# A nanobody against a bacterial endonuclease

The nanobody (VHH) covered a largely hydrophobic surface of a bacterial endonuclease, formed by several strands and the loops beside them. Its three variable loops, CDR1, CDR2 and CDR3, shared this surface with part of its framework.

Target sequence: MVRHLTVLGLEILGVNVRVGRFEIDIVAREGEVIVVVEVRTRGAGSYVRALDSVTPQKRMRVRRAGTCLWRQRFSRMPGVERMRFDIAAVSFGPDGRVEIEHVRAAF

Starting nanobody: QVQLVESGGGLVQAGGSLRLSCAASESIKFSLLLGWFRQAPGPEREFVATIIPVGDETYYRNSVKGRFTISRDNAKNTVYLQMNNMKPEDTAVYYCAAFFITSAGLSVANAYWGQGTQVTVSS

Co-folded model of the target and the binder:
Amino acid sequence: MVRHLTVLGLEILGVNVRVGRFEIDIVAREGEVIVVVEVRTRGAGSYVRALDSVTPQKRMRVRRAGTCLWRQRFSRMPGVERMRFDIAAVSFGPDGRVEIEHVRAAF
Amino acid sequence: QVQLVESGGGLVQAGGSLRLSCAASESIKFSLLLGWFRQAPGPEREFVATIIPVGDETYYRNSVKGRFTISRDNAKNTVYLQMNNMKPEDTAVYYCAAFFITSAGLSVANAYWGQGTQVTVSS
């Protein structure tokens, strides 16, 4: 049983983080890496993979928001070396199942 | 360590209402997914109502849609389930759950569950 989010190696820094006029779903830290997570939801019967659920245009907007956040908050922070963009897809099945697909470094 | 404690279960007549509360020992606003699950006869817990803190999006299983409402109070670290127009098939042990993203990339394996609270709907 995991005791704390930091013990899991991923520290959540914020949810619905505003950066100018952009919004980032989740900002987290994994060691020396700032992790930007785009959260997607998928309905029952969806066969769309997490990677395919985020359009190229959305990926570009998230990358731009992440770059802005990096410049504003993290580029001068000791111990932080780079940024990564992940996708977390949450699926709700008609039988009451919940599934999460987490793709590291998705874009 | 996250601890979740459910309250509000009990016996109710068909057509009646109950409100479940789940108090968390840690901030729930940083969870990927919060929700209420139930275990009726069978091997698996099924979701009843969930909320994703990102965007405050809510999801309900079809059989409770329009009758149940999930909500949260981040200041009190509490999630609620308002259950209206209850039916005998809603009889189950109801569990509160919080799911966090982990470095392992699977994330559901790190769900925290409460002890459960019995809800019984008499006809």
């Amino acid at each position: 049983m995991v005791r704390h989010l930091t013990v899991l190696g991923l520290e959540i820094l914020g949810v619905n983080v505003r950066v100018g006029r952009f919004e980032i779903d989740i900002v987290a830290r994994e060691g020396e890496v700032i992790v930007v997570v785009e959260v997607r939801t998928r309905g029952a019967g969806s066969y769309v993979r997490a990677l395919d659920s985020v359009t190229p245009q959305k990926r570009m907007r998230v990358r731009r928001a992440g770059t802005c956040l990096w410049r504003q908050r993290f580029s001068r922070m000791p111990g932080v070396e780079r940024m990564r963009f992940d996708i977390a897809a949450v699926s709700f099945g008609p039988d009451g199942r919940v599934e999460i697909e987490h793709v590291r470094a998705a874009f | 360590q996250v601890q979740l404690v459910e309250s509000g279960g009990g016996l109710v007549q068909a057509g009646g209402s109950l409100r479940l509360s789940c108090a968390a020992s840690e901030s729930i606003k940083f969870s990927l997914l919060l929700g209420w699950f139930r275990q009726a006869p069978g091997p698996e817990r099924e979701f009843v109502a969930t909320i994703i803190p990102v965007g405050d999006e809510t999801y309900y299983r079809n059989s409770v849609k329009g009758r149940f409402t999930i909500s949260r109070d981040n200041a009190k670290n509490t999630v609620y389930l308002q259950m209206n127009n209850m039916k005998p098939e809603d009889t189950a042990v109801y569990y509160c759950a919080a799911f966090f993203i982990t470095s392992a990339g699977l994330s559901v394996a790190n769900a925290y569950w409460g002890q459960g609270t019995q809800v019984t709907v008499s006809s």

Every structure here, and every gain, loss or lack of effect, was computed rather than measured. Residues are numbered sequentially along each chain, not by an antibody scheme, and belong to the nanobody unless marked as the target's. Each mutant was built on the best design so far and compared with it.

## The CDRs and the target's N-terminal loop

The first mutant had leucine in place of Thr50 and tyrosine in place of Thr102, and it came out behind in the prediction. Thr50 in CDR2 had rested against target Phe92, and Thr102 in CDR3 against target Leu8. The mutant could not be placed reliably on the target. Both replacements were bulkier than threonine, so crowding at either site was a plausible cause.

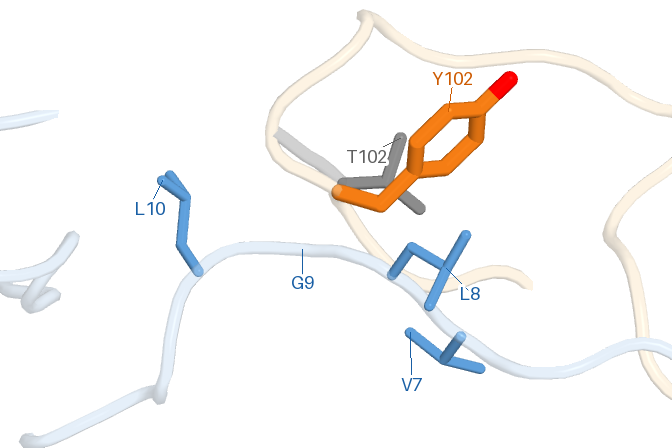
Tyrosine in place of Thr102 near target Val7, Leu8, Gly9 and Leu10, with the old side chain in gray, the new one in orange and target residues in blue. Each close-up shows one of several predicted models, with close polar atoms joined by dashes; some don't hold up in repeat predictions, and the text doesn't count them.

Serine in place of Glu26, together with threonine in place of Gly105, was predicted to be very damaging. Glu26 in CDR1 had no lasting contact, Gly105 in CDR3 only grazed target His102, and the mutant had no dependable binding position. Glycine allows backbone turns that threonine resists, so CDR3 may have been strained, although the two mutations were not separated.

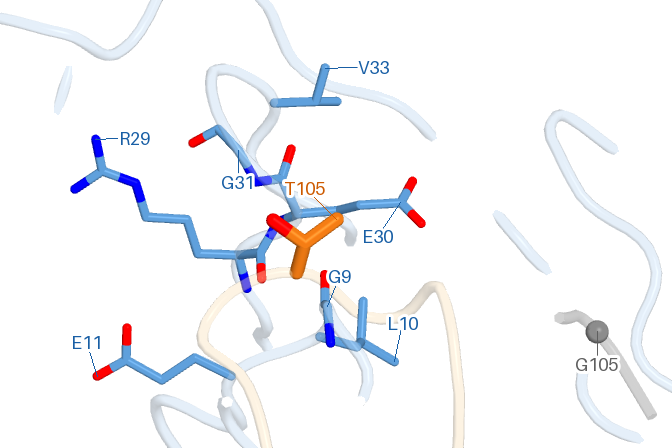
Threonine in place of Gly105, overlaid on the earlier design's pose, near target Gly9, Leu10 and Glu30.

With glutamine in place of Asn110, predicted binding was improved. The asparagine in CDR3 had made no persistent contact, whereas glutamine, the same amide on a longer side chain, just reached target Leu8. Elsewhere, Leu32 gained contact with target Ala88, and Ile101 with target His102. The benefit may therefore have come from a better seating of the loops as much as from the extra reach. Gln110 was carried forward.

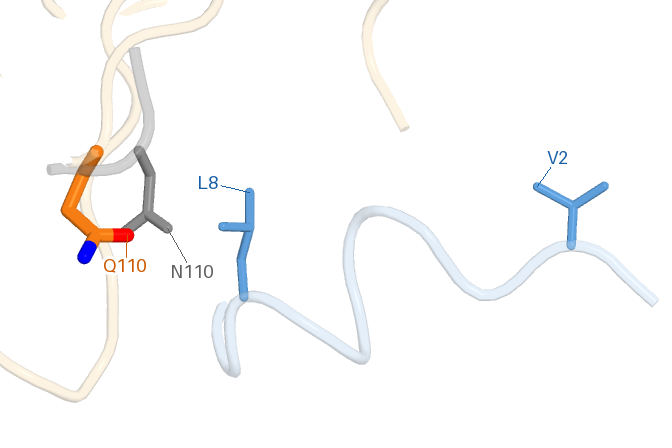
Glutamine in place of Asn110, with target Val2 and Leu8.

## CDR1 and the target strand around Ile12

A mutant with tyrosine in place of Phe30 and glycine in place of Val108 fell far behind in the prediction. Phe30 in CDR1 had lain against target Ile12, Gly14 and Val15. The nanobody now bound in a different orientation, in which Tyr30 had no stable partner. Position 108 in CDR3 made no lasting contact before or after. Because the whole nanobody moved, the lost packing could not be blamed on tyrosine's hydroxyl alone.

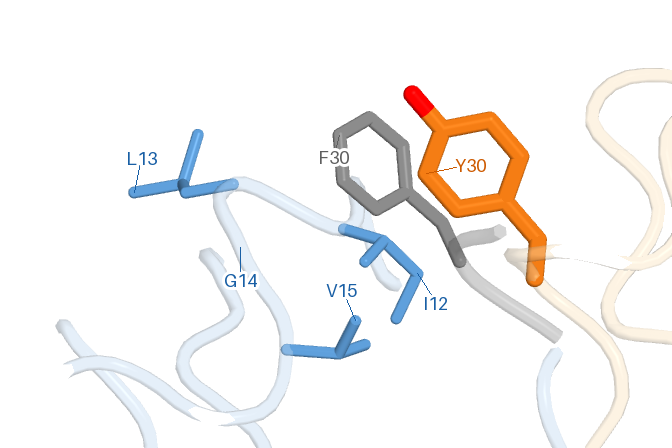
Tyrosine in place of Phe30, with target Ile12, Leu13, Gly14 and Val15.

Valine in place of Leu34, again with glycine in place of Val108, greatly reduced predicted binding. Neither original residue had held steadily to the target, yet the mutant's placement became uncertain. The contacts did not explain this. Leu34, at the end of CDR1, may have supported the nanobody's own fold, which a shorter side chain could have loosened.

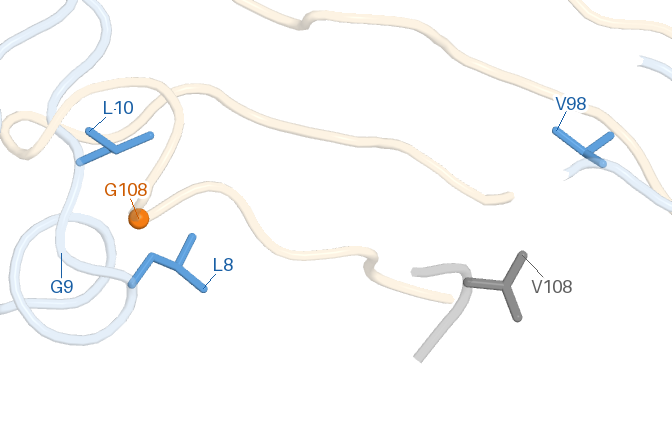
Glycine in place of Val108, overlaid on the earlier design's pose, with target Leu8, Gly9, Leu10 and Val98.

Next came tyrosine in place of Phe30 paired with threonine in place of Val54, a combination predicted to be severely damaging. Phe30 had covered the patch around target Ile12, while Val54 in CDR2 had met target Asp25, Ile26 and Val39. No trustworthy complex emerged. Threonine has nearly valine's shape but swaps a methyl for a hydroxyl, which might have been costly against Ile26 and Val39 of the target. The pair did not isolate that effect.

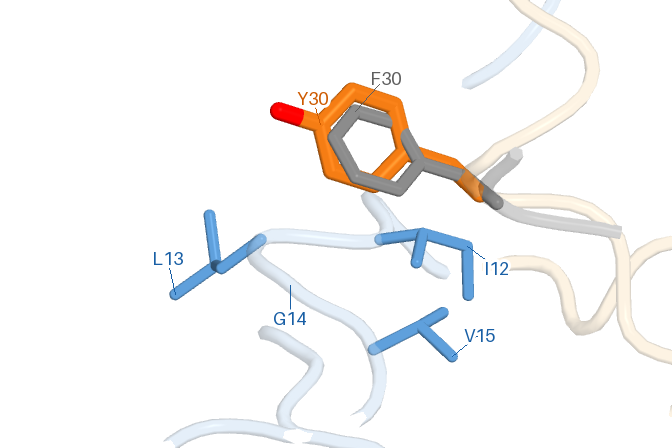
Tyrosine in place of Phe30, overlaid on the earlier design's pose, beside target Ile12, Gly14 and Val15.

## The loops along the target's C-terminal strands

Predicted binding was reduced by serine in place of Glu57 with tyrosine in place of Leu106. Glu57 in CDR2 had brushed target Thr41, and the shorter serine no longer did. In CDR3, Tyr106 only skimmed target His102, as leucine had, so the ring added no evident packing. Val54 also lost contact with target Ile26, and Ser103 with target Glu30, suggesting that the cost arose partly away from the mutated sites.

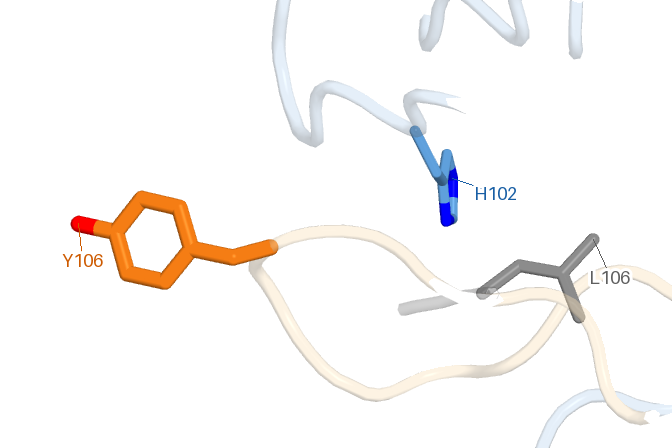
Tyrosine in place of Leu106 near target His102, with the old nanobody overlaid on the new pose.

Two CDR3 mutations, leucine in place of Phe99 and alanine in place of Ser107, left the next mutant far behind in the prediction. Phe99 had pressed against target Ile100, which Ser107 also touched lightly. The nanobody adopted another orientation, with Leu99 on target Val98 and Ala107 faintly contacting target Leu5, Thr6, Val7 and Ile12. The aromatic ring may have helped to hold the original arrangement, though serine's loss could also have mattered.

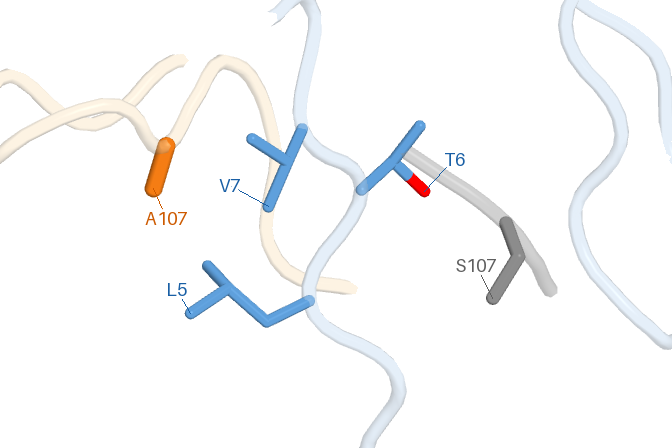
Alanine in place of Ser107 near target Leu5, Thr6 and Val7, with the old nanobody overlaid on the new pose.

Leucine in place of Ile101, combined with glycine in place of Val108, was predicted to be advantageous. Ile101 had contacted target Leu10, Val37 and His102. Leucine, equal in size but branched farther from the backbone, kept the latter two and traded target Leu10 for Ala88. Gly108 came lightly against target Ile100 and His102, perhaps because the backbone could approach more closely without a side chain.

The gain came despite Phe30 losing target Gly14, Val54 losing target Val39, and the Pro53 backbone losing its hydrogen bond to target Asn16. Both mutations were kept. Gly108 had also appeared in two poor mutants, so its effect evidently could not be judged apart from its partners.

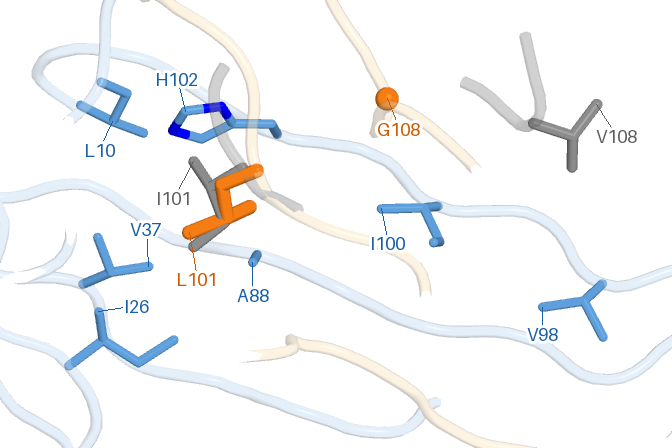
Leucine in place of Ile101 and glycine in place of Val108, with target Leu10, Val37, Ala88, Ile100 and His102.

The following mutant carried tyrosine in place of Phe30 and valine in place of Ala109, and it came out ahead in the prediction. Tyr30 preserved the phenylalanine's contacts with target Ile12 and Val15. Val109 in CDR3 stayed on target Ile100, offering it more hydrophobic surface than alanine had. Ser103 also gained hydrogen bonds to target Glu30 and the backbone of target Gly9.

Both mutations joined the best design so far, with neither earning separate credit. Tyrosine could clearly be accommodated at position 30, so its earlier setbacks probably reflected the accompanying mutations or the different background.

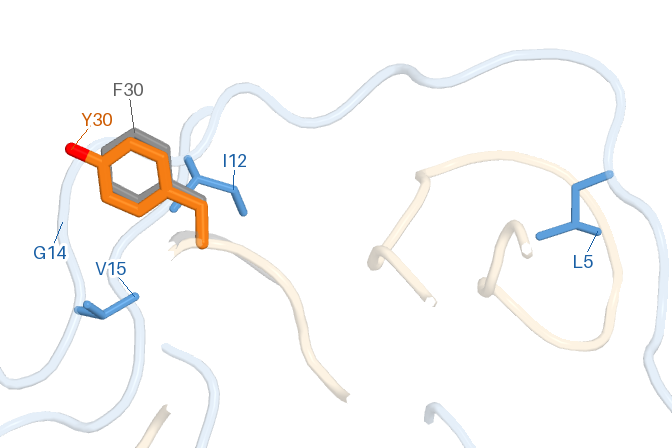
Tyrosine in place of Phe30, with target Leu5, Ile12, Gly14 and Val15.

Tyrosine in place of Leu33, made alone, sharply reduced predicted binding. This CDR1 leucine had nestled among target Val90, Phe92 and Ile100, and with tyrosine the model found no convincing fit. The likely reason was that this hydrophobic site had little room for a long, rigid ring and no good partner for its hydroxyl.

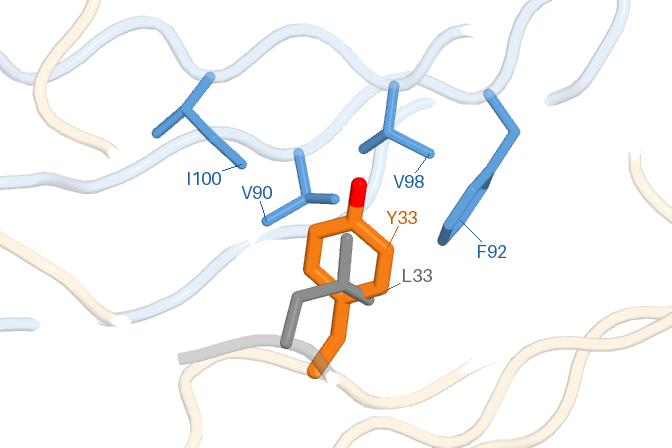
Tyrosine in place of Leu33, with target Val90, Phe92, Val98 and Ile100.

Another single mutation, arginine in place of Leu106, improved predicted binding. Neither side chain kept a regular contact with the target, so the interface offered no direct explanation. A charged residue may simply have suited this apparently exposed part of CDR3 better than a hydrophobic one. Arg106 was retained.

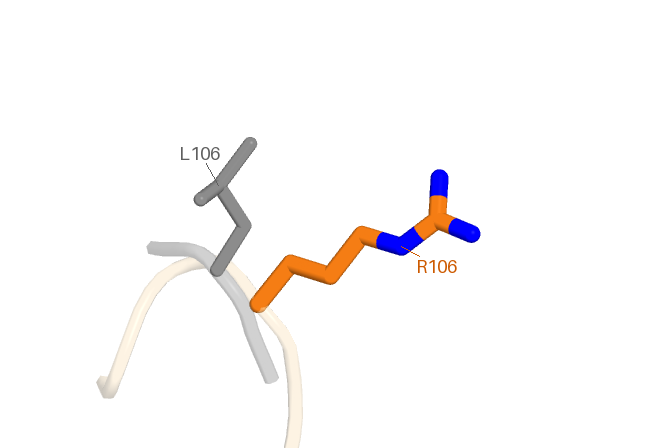
Arginine in place of Leu106, with no target residue near enough to be drawn.

Tyrosine in place of Ser107 together with arginine in place of Gly108 was predicted to be highly damaging. Ser107 had lightly touched target His102, and the Gly108 backbone had by then formed a hydrogen bond to that same residue. The mutant's position could not be established with confidence. Two large side chains may have prevented this stretch of CDR3 from lying close to the target strand.

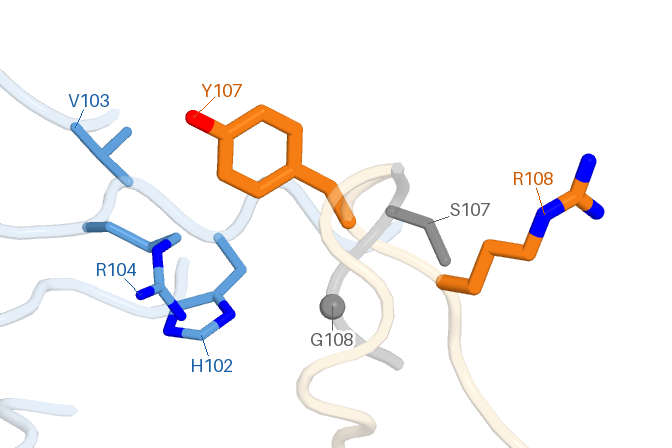
Tyrosine in place of Ser107 and arginine in place of Gly108, with target His102, Val103 and Arg104.

## CDR3 beside target Val7 to Leu10

Aspartate in place of Glu26 and alanine in place of Thr102 were predicted to be tolerated, with no real gain. Asp26 maintained the contact that glutamate now made with target Leu5, and Ala102 still lay against target Val7 and Leu8. Leu101 picked up target Ile26, while Ser103 lost its hydrogen bond to the backbone of target Gly9. Threonine's hydroxyl thus seemed dispensable here. The best design so far stayed as it was.

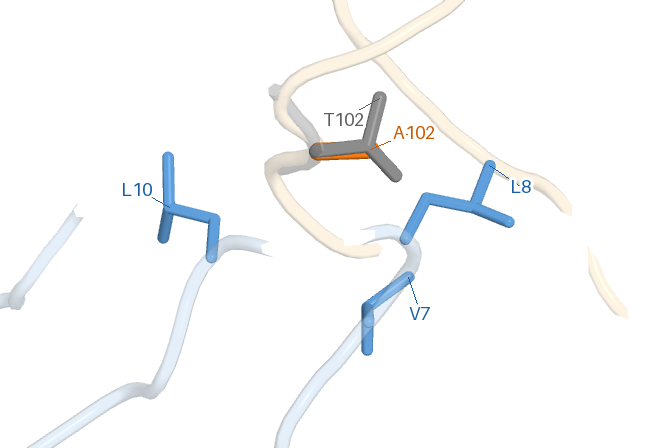
Alanine in place of Thr102, with target Val7, Leu8 and Leu10.

Predicted binding was essentially unchanged with serine in place of Thr102 and glycine in place of Ala111. Serine, like threonine, met target Val7 and Leu8, and position 111 in CDR3 stayed clear of the target. Leu101 again gained target Ile26, but Leu32 lost target Ile100 and Val54 lost target Val15. A small side chain appeared sufficient at position 102. Neither mutation was adopted.

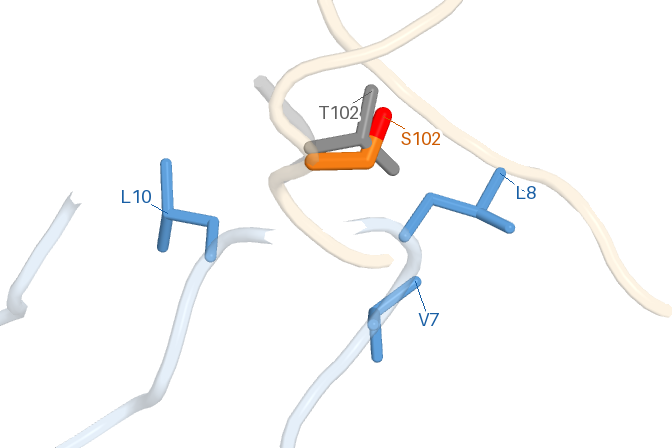
Serine in place of Thr102, with target Val7, Leu8 and Leu10.

Phenylalanine in place of Leu101 with histidine in place of Ser103 came out far behind in the prediction. The phenylalanine kept target Val37 and His102 and added target Leu10, Ile26 and Ala88. However, Ser103 had hydrogen-bonded to the backbone of target Leu8 and Gly9 and touched target Glu30, whereas histidine merely leaned on target Leu8 and Gly9. Tyr30 and Phe100 also lost target Leu5, and Leu32 lost target Val90. Wider packing at one site apparently could not repay the lost hydrogen bonds and contacts elsewhere.

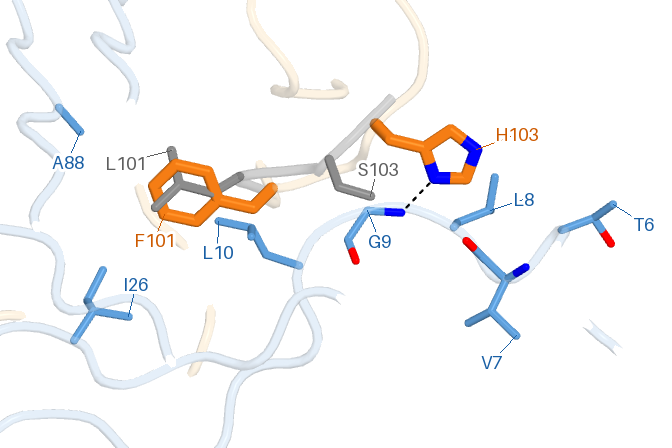
Phenylalanine in place of Leu101 and histidine in place of Ser103, with target Leu8, Gly9, Leu10, Ile26 and Ala88.

With tyrosine in place of Leu101 and leucine in place of Thr102, predicted binding was greatly reduced. Tyr101 touched target Leu10 and hydrogen-bonded to target His102, but gave up target Val37. Leu102 exchanged threonine's contacts with target Val7 and Leu8 for a backbone hydrogen bond to target Leu10. The nanobody shifted, Tyr30 lost target Leu5 and Ile12, and Leu32 lost target Ala88. The added bulk had probably displaced CDR3 and pulled CDR1 out of position with it.

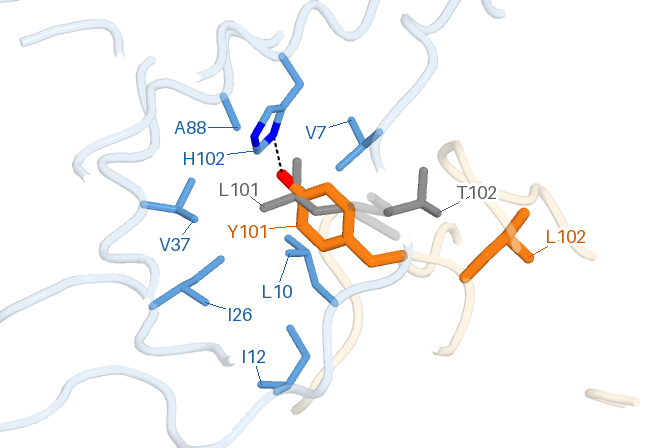
Tyrosine in place of Leu101 and leucine in place of Thr102, with target Val7, Leu10, Val37 and His102.

## The interface as a whole

The best design overall was the one obtained with arginine in place of Leu106, and it also carried Tyr30, Leu101, Gly108, Val109 and Gln110. It came out far ahead of the starting nanobody in the prediction, with a confidently modelled interface.

Final nanobody: QVQLVESGGGLVQAGGSLRLSCAASESIKYSLLLGWFRQAPGPEREFVATIIPVGDETYYRNSVKGRFTISRDNAKNTVYLQMNNMKPEDTAVYYCAAFFLTSAGRSGVQAYWGQGTQVTVSS

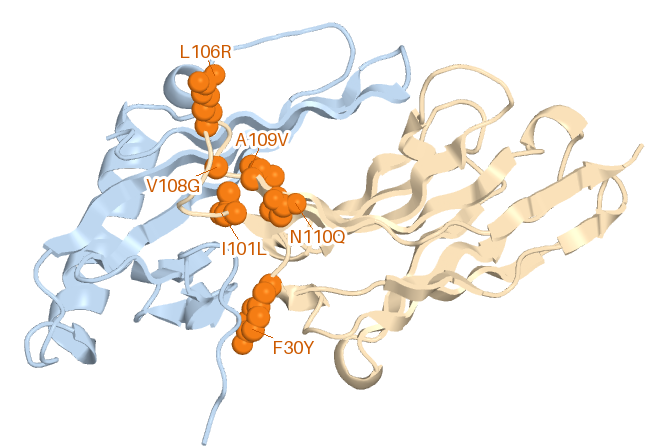
The final complex, with the target in pale blue, the nanobody in pale orange and the side chains that differ from the start as orange spheres.

The predictions favored close hydrophobic coverage of the target's strands. Leu32 and Leu33 covered the area around target Val90, while Phe47, Thr50, Ile52 and Tyr59 surrounded target Phe92. An aromatic residue at position 30 lay on target Ile12 and Val15, and Val54 met target Ile26. Phe99 and Val109 shared target Ile100, and an aliphatic residue at 101 fitted against target Val37 and His102. At the edges, framework Glu44 formed a salt bridge with target Arg97, and the Phe47 backbone bonded to target Gly96.

In CDR3, the predictions favored small residues where the loop ran close to the target: threonine, serine or alanine at 102, serine at 103 for hydrogen bonds to the backbone of target Leu8 and Gly9, and glycine at 108 beside target His102. They also preferred glutamine at 110, near target Val7 and Leu8, and arginine at the outlying position 106.

The clearest thing to avoid was tyrosine at position 33. Aromatic residues at 101, bulky ones at 102, 103, 107 or 108, and threonine at 54 or 105 were also disfavored, though only ever in paired mutations. New contacts brought no predicted benefit when they came at the price of the nanobody's established fit.